# Nanobody mutations against a Nocardiopsis phage tail fiber protein

Target, a phage tail fiber protein from Nocardiopsis (possibly a single domain): MTNFVADFFDPMLDTGAETAVSASLHTSLPDSRGSAEVDGGAYSRQSVTWSDASGGTLTASSGVTFSVPSDTTVSHIGFWGSGGTWKGSARLNEPQPFPSSGTLTIDPLTISLENAE

Starting nanobody, 118 residues: QVQLVEYGGGSVQAGGYLRLSCVASGSISDIGRMGWYRQAPGKERELVASIFIDNIKTYADSVKGRFTISRDNAKNTVYLQMNSLKPEDTAVYYCAAAEKGSLEFGYWGQGTQVTVSS

A model of the two together, with the target as the first chain:
């Protein structure tokens, strides 16, 4: 259990953000290599830039929009470095099913660091 | 028990616009995703757009760039702004809501007719 004030995390978030330059969608919890990425159709990873972290939250400078193929349920968003290095994932608060192809927009896109329970 | 009521349907010429709204009432704290489906005569019902809170939005390819979904949580209302309407958008539009964590929409409105004439 930790009990830091929220802005304690901001320098950590800003440093990590420098290395996370694109985002991906995943159909289940990815492993340490970024498994379960959406594949097919017009899907591709999307570039991300970040605003300075504030209050323990890192926010993308603009929302991100993905094309998603049919018969796909998106549960996680993933992040990658400039060399294609897996950085990690966040679970979407709600899974997003696509019985037909469509787009998924996340705006704002945020990542938070919090005290451990 | 969640009740959904749609407003704003009607007739418009191609290239026009309409704004639909859906007011939710009842046990709304259990609601996660809300969305709009449409069903044209002889066709299967299709998901047009969905929203979770106000930051995760989806759109069918057939409407992307033309339709915008939004949500006013203080009024428990979801909107569908429909621009650049085409005759192919003619359908009954249904508001739908899913319980938190559910992949399926379990609550449905009665539907509102949208007719786009060429």
């Amino acid at each position: 259990m930790t009990n830091f004030v929220a802005d304690f995390f901001d320098p950590m978030l800003d440093t990590g953000a420098e290395t996370a330059v694109s985002a991906s969608l995943h159909t289940s919890l990815p492993d340490s290599r970024g498994s379960a990425e959406v594949d097919g159709g017009a899907y591709s990873r999307q570039s991300v830039t970040w605003s300075d972290a504030s209050g323990g939250t890192l926010t993308a400078s603009s929302g991100v929009t993905f094309s998603v193929p049919s018969d796909t349920t998106v549960s996680h968003i993933g992040f990658w470095g400039s060399g294609g290095t897996w950085k990690g994932s966040a679970r979407l608060n709600e899974p997003q099913p696509f019985p037909s192809s469509g787009t998924l927009t996340i705006d704002p896109l945020t990542i938070s660091l919090e005290n451990a329970e | 028990q969640v009740q959904l009521v749609e407003y704003g349907g009607g007739s418009v010429q191609a290239g026009g616009y309409l704004r639909l709204s859906c007011v939710a009432s009842g046990s709304i704290s259990d609601i996660g995703r809300m969305g709009w489906y449409r069903q044209a005569p002889g066709k299967e019902r299709e998901l047009v757009a969905s929203i979770f809170i106000d930051n995760i939005k989806t759109y069918a390819d057939s409407v992307k760039g033309r339709f915008t979904i939004s949500r006013d949580n203080a009024k428990n209302t979801v909107y569908l702004q429909m621009n650049s309407l085409k005759p192919e958008d003619t359908a009954v539009y249904y508001c739908a809501a899913a319980e938190k964590g559910s992949l399926e929409f379990g609550y449905w409105g009665q539907g509102t007719q949208v007719t786009v004439s060429s």

The site comprised target residues N93 to P108. Nanobody CDR2 ran alongside T103 to D107, pairing backbone to backbone, while framework D61 hydrogen-bonded to S101. CDR1, CDR2 and CDR3 together covered target N93 to F98.

Numbering is sequential along each chain rather than by antibody convention, and mutated positions always belong to the nanobody. All structures and outcomes came from computational prediction, not measurement. Each trial was built on and compared with the current lead, initially the starting nanobody.

## Trial 1

The mutations were F to Y at position 52 (CDR2), which rested on target N93 and E94, and S to T at position 102 (CDR3), which grazed E94. The predicted effect on binding was neutral, and neither was kept. Contacts were unchanged, suggesting room for the added hydroxyl and methyl groups.

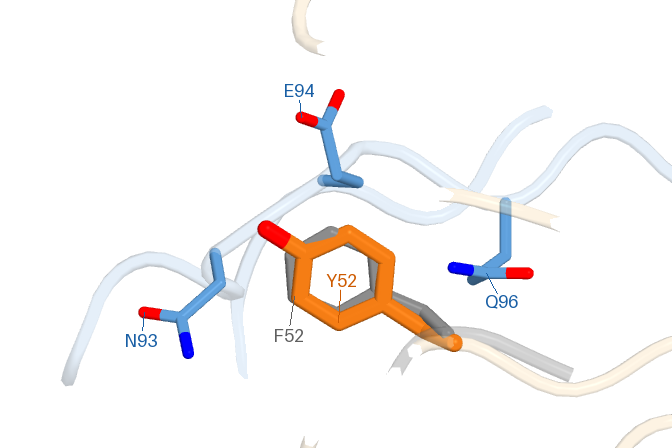
F to Y at position 52 near target N93, E94 and Q96, with the old side chain gray, the new one orange and target residues blue. Here and below, any dashes link polar atoms that lie close in one sampled model; the text goes by what most predictions agree on, which may be fewer bonds.

## Trial 2

L to R at position 103 replaced a CDR3 side chain lying against target P95. Relative to the current lead, it made a far poorer predicted binder, with no reliable docking. A charged group probably suited the nonpolar proline ring less than leucine did.

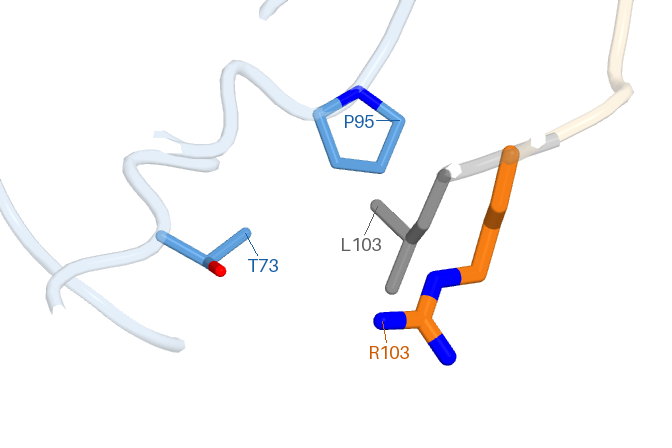
L to R at position 103, with target T73 and P95.

## Trial 3

N to G at position 55 altered a CDR2 residue that hydrogen-bonded to the backbones of target D107 and P108 and leaned on P108. The binder bearing it greatly underperformed the lead in prediction, and its placement was uncertain. Glycine offers no side-chain hydrogen bonds and may also have loosened the loop.

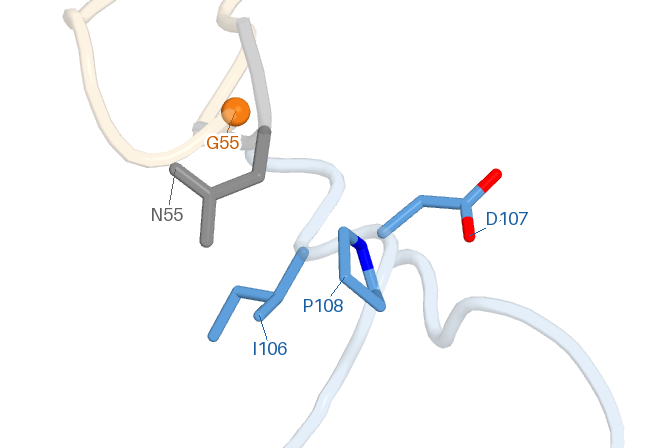
N to G at position 55, with target I106, D107 and P108.

## Trial 4

G to Y at position 32 (CDR1), which brushed target E94, accompanied N to Q at position 55, beside D107 and P108. This sequence was predicted to bind far more loosely and had no dependable pose. Either the tyrosine's bulk or the longer amide could have been responsible.

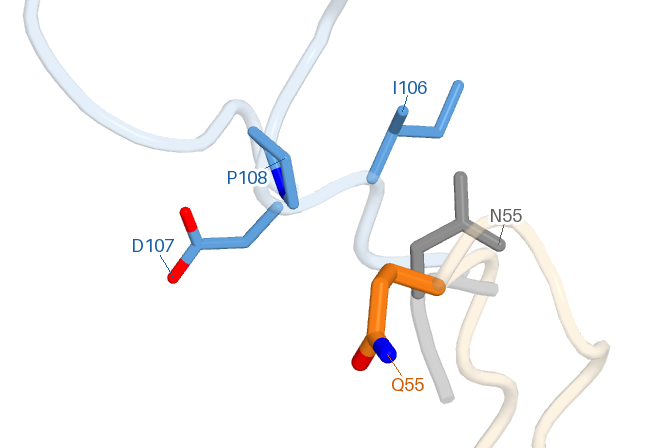
N to Q at position 55, with target I106, D107 and P108.

## Trial 5

R to N at position 33 (CDR1), which lay on target P97, was paired with D to S at position 54 (CDR2), marginally touching D107. The computed binding outlook was strongly negative, with no well-defined complex. Asparagine may have been too short to cover P97, although the serine could also have contributed.

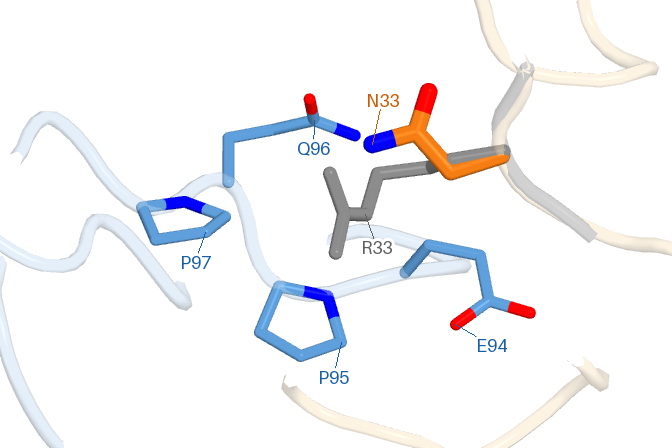
R to N at position 33, overlaid on the earlier pose, with target E94 to P97.

## Trial 6

G to K at position 101 changed a CDR3 residue whose backbone hydrogen-bonded to target E94. The variant was expected to bind far less strongly. K101 only grazed E94 and the hydrogen bond disappeared, a loss that the opposite charges apparently did not offset.

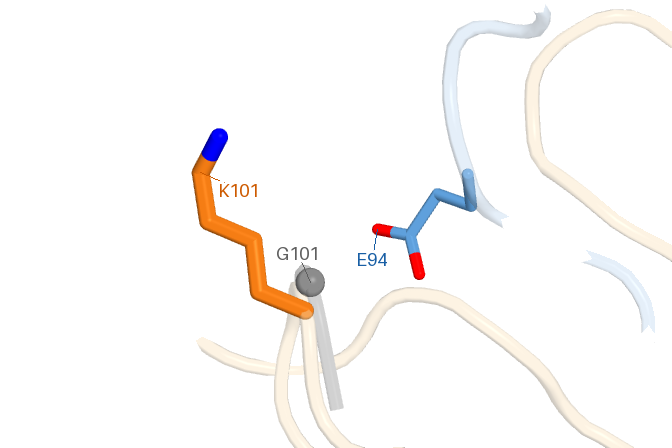
G to K at position 101, with target E94.

## Trial 7

Both mutations lay in CDR2: I to V at position 53, which skimmed target N93, and Y to V at position 59, backbone-bonded to T103. The pair was predicted to stabilize binding and became the current lead. V53 made no consistent target contact, V59 preserved the backbone bond, and framework L47 now met target P99. Valine favors extended strands and may have supported the pairing, but neither mutation was tested alone.

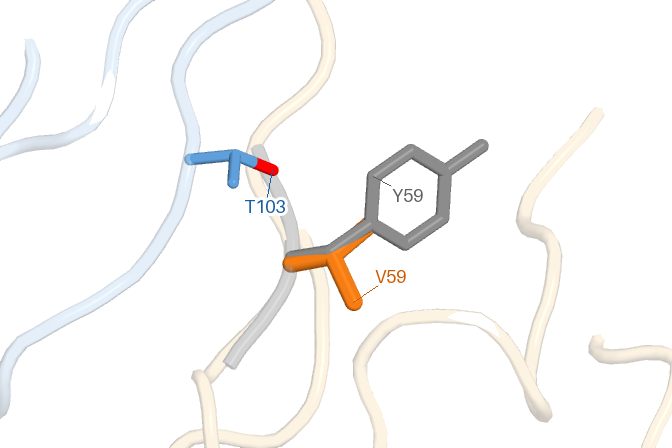
Y to V at position 59, with target T103.

## Trial 8

F to W at position 52, over target N93 and E94, came with I to V at position 56 (CDR2), against Q96. Relative to the lead, they made a poorer predicted binder and were dropped. W52 retained its partners, V56 added target L104 and I106, and nanobody D54 bonded to N93. Nanobody N55 traded its earlier hydrogen bonds for a different one to the D107 backbone, while L47 left P99. The larger ring may have shifted the fit, though the cause was not isolated.

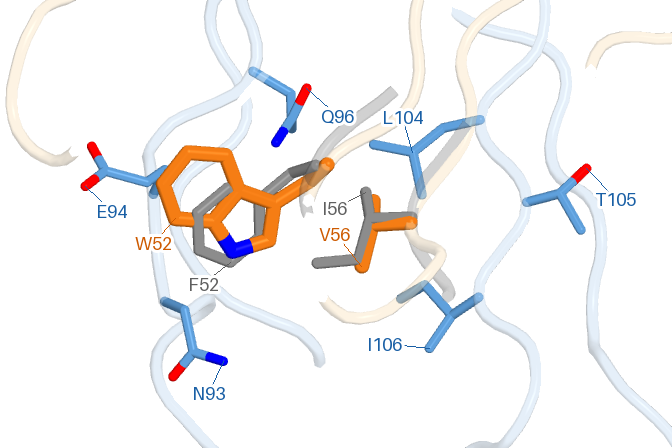
I to V at position 56 and F to W at position 52, with target N93, E94, Q96 and L104 to I106.

## Trial 9

I to L at position 56, against target Q96, was combined with G to Y at position 101, backbone-bonded to E94. The modelled binder fell far short of the lead and could not be placed reliably. The aromatic ring might have crowded E94, or leucine's different branching might have disturbed CDR2.

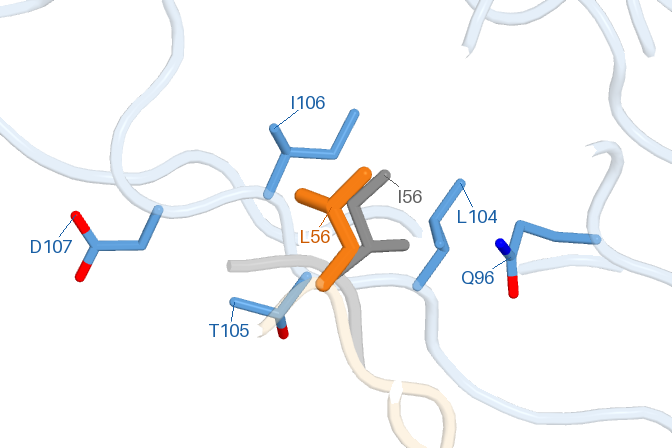
I to L at position 56, overlaid on the earlier pose, with target Q96 and L104 to D107.

## Trial 10

G to E at position 101 and S to V at position 102 altered the residues that respectively bonded to and brushed target E94. The sequence was predicted to bind more tightly and became the current lead. Both positions kept those contacts. Nanobody D54 bonded to N93, I56 reached L104, and N55 rearranged as in trial 8, so that rearrangement was not necessarily harmful. The contacts did not clearly explain the gain, which came despite placing two glutamates close together.

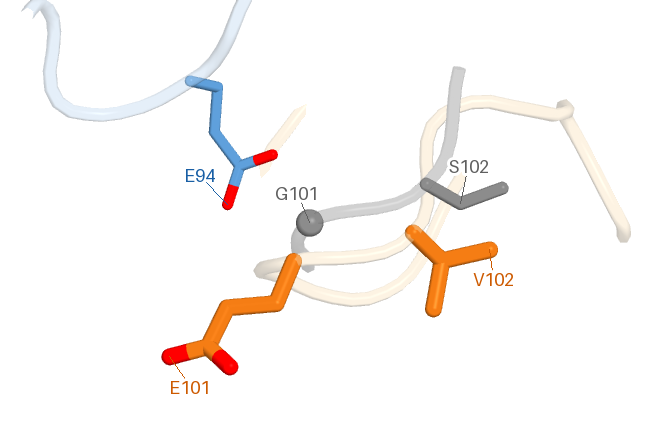
G to E at position 101 and S to V at position 102, with target E94.

## Trial 11

The CDR2 mutations were N to Y at position 55, bonded to the target D107 backbone, and T to H at position 58, resting on F98. The predicted outlook for binding was very poor, and docking was unresolved. Both introduced rings where compact polar residues had sat, possibly obstructing the strand pairing.

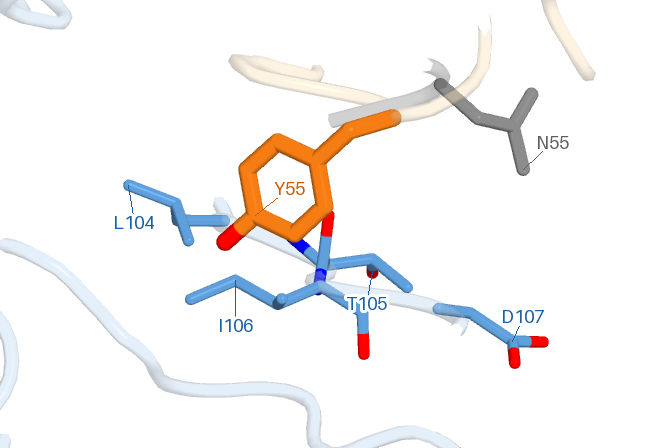
N to Y at position 55, overlaid on the earlier pose, with target L104 to D107.

## Trial 12

I to L at position 56, then contacting target Q96, L104 and I106, accompanied L to I at position 103, on P95. The variant was predicted to bind less strongly and was set aside. L56 exchanged L104 for L92, I103 touched P95 and P97, and nanobody N55 lost its bond to D107. Altered branching at position 56 may have displaced its neighbor, although I103 could share responsibility.

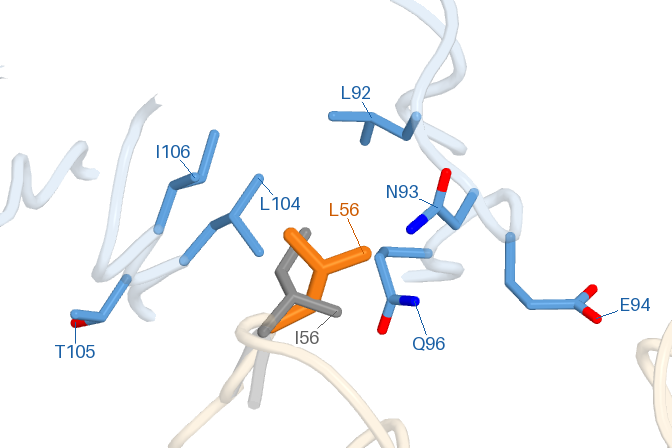
I to L at position 56, with target L92 to E94, Q96 and L104 to I106.

## Trial 13

F to L at position 52, against target E94, was paired with K to R at position 100 (CDR3), which scarcely reached E94. The computed effect on binding was neutral, so the lead stood. L52 contacted E94 and Q96, R100 stayed peripheral, and nanobody R33 gained contact with E94. An aromatic ring at position 52 appeared dispensable.

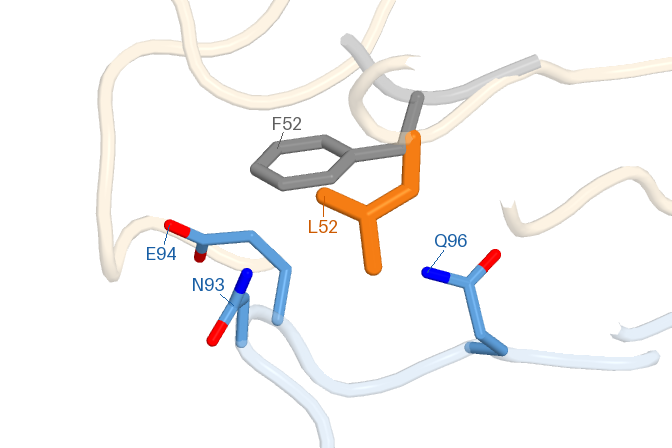
F to L at position 52, with target N93, E94 and Q96.

## Trial 14

I to T at position 56 replaced the side chain touching target Q96, L104 and I106. Relative to the current lead, it made a better predicted binder and was carried forward. T56 retained only Q96, and nanobody R33 again met E94. Threonine keeps isoleucine's beta branching but is smaller and polar, which may have suited the glutamine better despite the lost hydrophobic contacts.

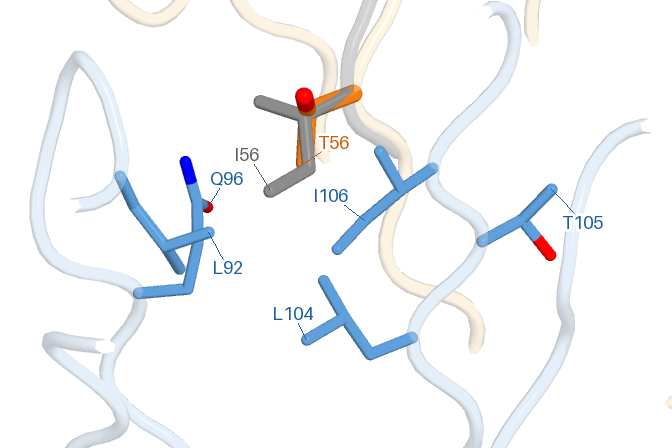
I to T at position 56, with target L92, Q96 and L104 to I106.

## Trial 15

R to K at position 33, spanning target E94 and P97, came with T to H at position 56, against Q96. The binder bearing them was predicted to perform far below the lead and lacked a credible pose. Retaining the positive charge was not enough: arginine's flat guanidinium group may have mattered, or histidine may have been too bulky.

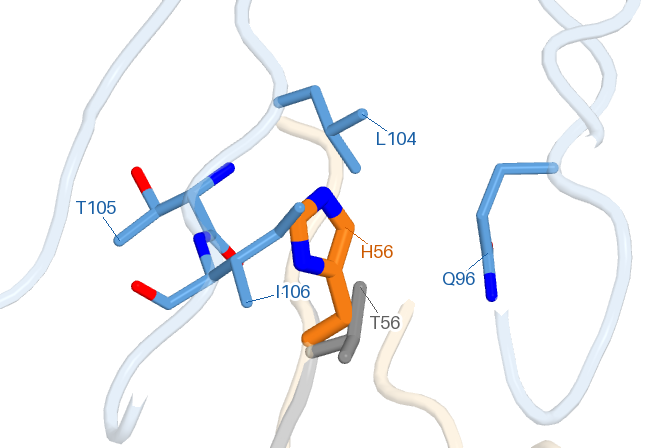
T to H at position 56, overlaid on the earlier pose, with target Q96 and L104 to I106.

## Trial 16

T to N at position 58, touching target Q96 and F98, joined L to I at position 103, on P95 and P97. The sequence was computed to bind more loosely and was not retained. N58 kept F98 and bonded to the P97 backbone but lost Q96, while I103 kept both prolines. Isoleucine had also appeared in trial 12, making it a plausible but unproven liability.

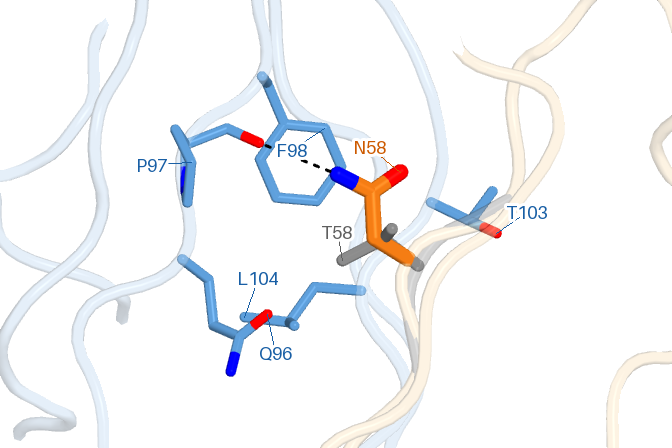
T to N at position 58, with target Q96 to F98, T103 and L104.

## Trial 17

R to A at position 33, over target E94 and P97, accompanied K to P at position 57 (CDR2), backbone-bonded to T105. The modelled binding outlook was sharply negative, with no trustworthy placement. Alanine lacks arginine's reach, and proline lacks the backbone NH used in strand pairing, so either could have caused the loss.

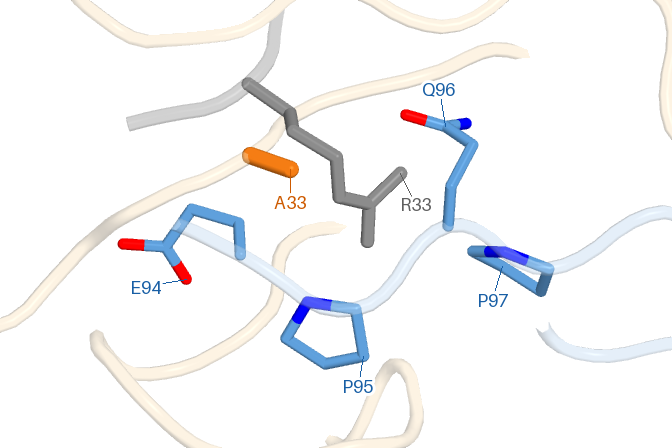
R to A at position 33, with target E94 to P97.

## Trial 18

R to E at position 33, against target E94 and P97, was combined with T to Y at position 58, against Q96 and F98. The variant was expected to bind far less strongly, and its orientation was uncertain. Charge reversal beside E94 and added bulk beside F98 were both plausible causes.

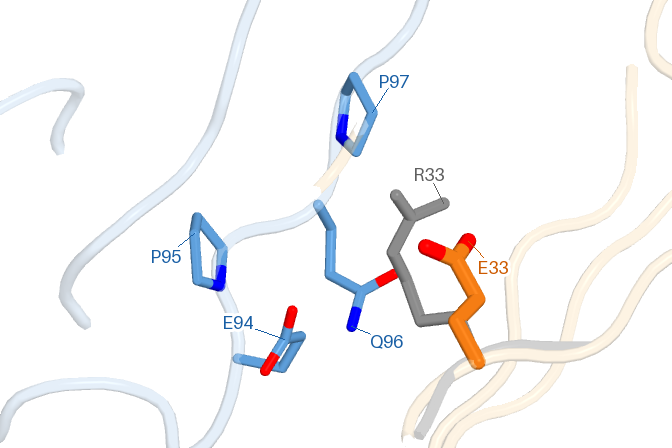
R to E at position 33, overlaid on the earlier pose, with target E94 to P97.

## Final design

The best design came from trial 14: QVQLVEYGGGSVQAGGYLRLSCVASGSISDIGRMGWYRQAPGKERELVASIFVDNTKTVADSVKGRFTISRDNAKNTVYLQMNSLKPEDTAVYYCAAAEKEVLEFGYWGQGTQVTVSS

It carried V53, T56, V59, E101 and V102. It was predicted to bind far better than the starting nanobody, with a confidently modelled interface.

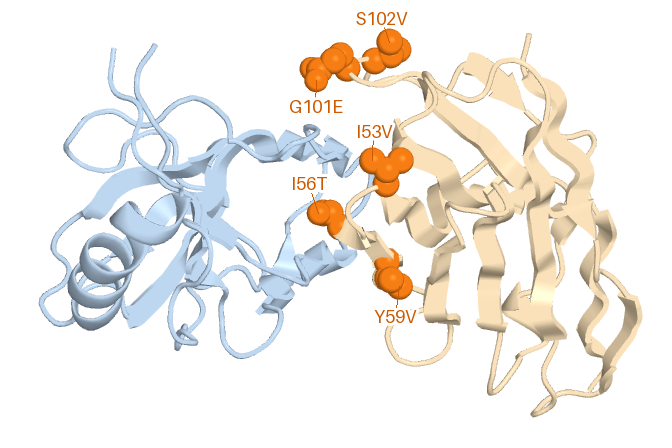
The final complex, with the target pale blue, the nanobody pale orange and side chains differing from the start as orange spheres.

## What the predictions favored

The predictions favored an intact backbone pairing of nanobody positions 57, 59 and 61 with target T105, T103 and S101, flanked by framework L47 on P99 and K64 on T103. Compact polar side chains suited CDR2: D54 at target N93, N55 at the D107 backbone, T56 at Q96 and T58 at Q96 and F98. Position 52 tolerated tyrosine or leucine in place of phenylalanine.

Over target E94 to P97, the models preferred a long, positive R33, a nonpolar L103 and a backbone hydrogen bond from position 101 to E94. Valines at 53, 59 and 102 and glutamate at 101 were favored only as tested, in pairs.

The clearest changes to avoid were glycine at 55, lysine at 101 and arginine at 103, each highly unfavorable alone. Replacing R33, placing rings at 55, 56, 58 or 101, and putting proline at 57 were also disfavored, though only in combinations. Neither additional contacts nor opposite charges guaranteed better predicted binding.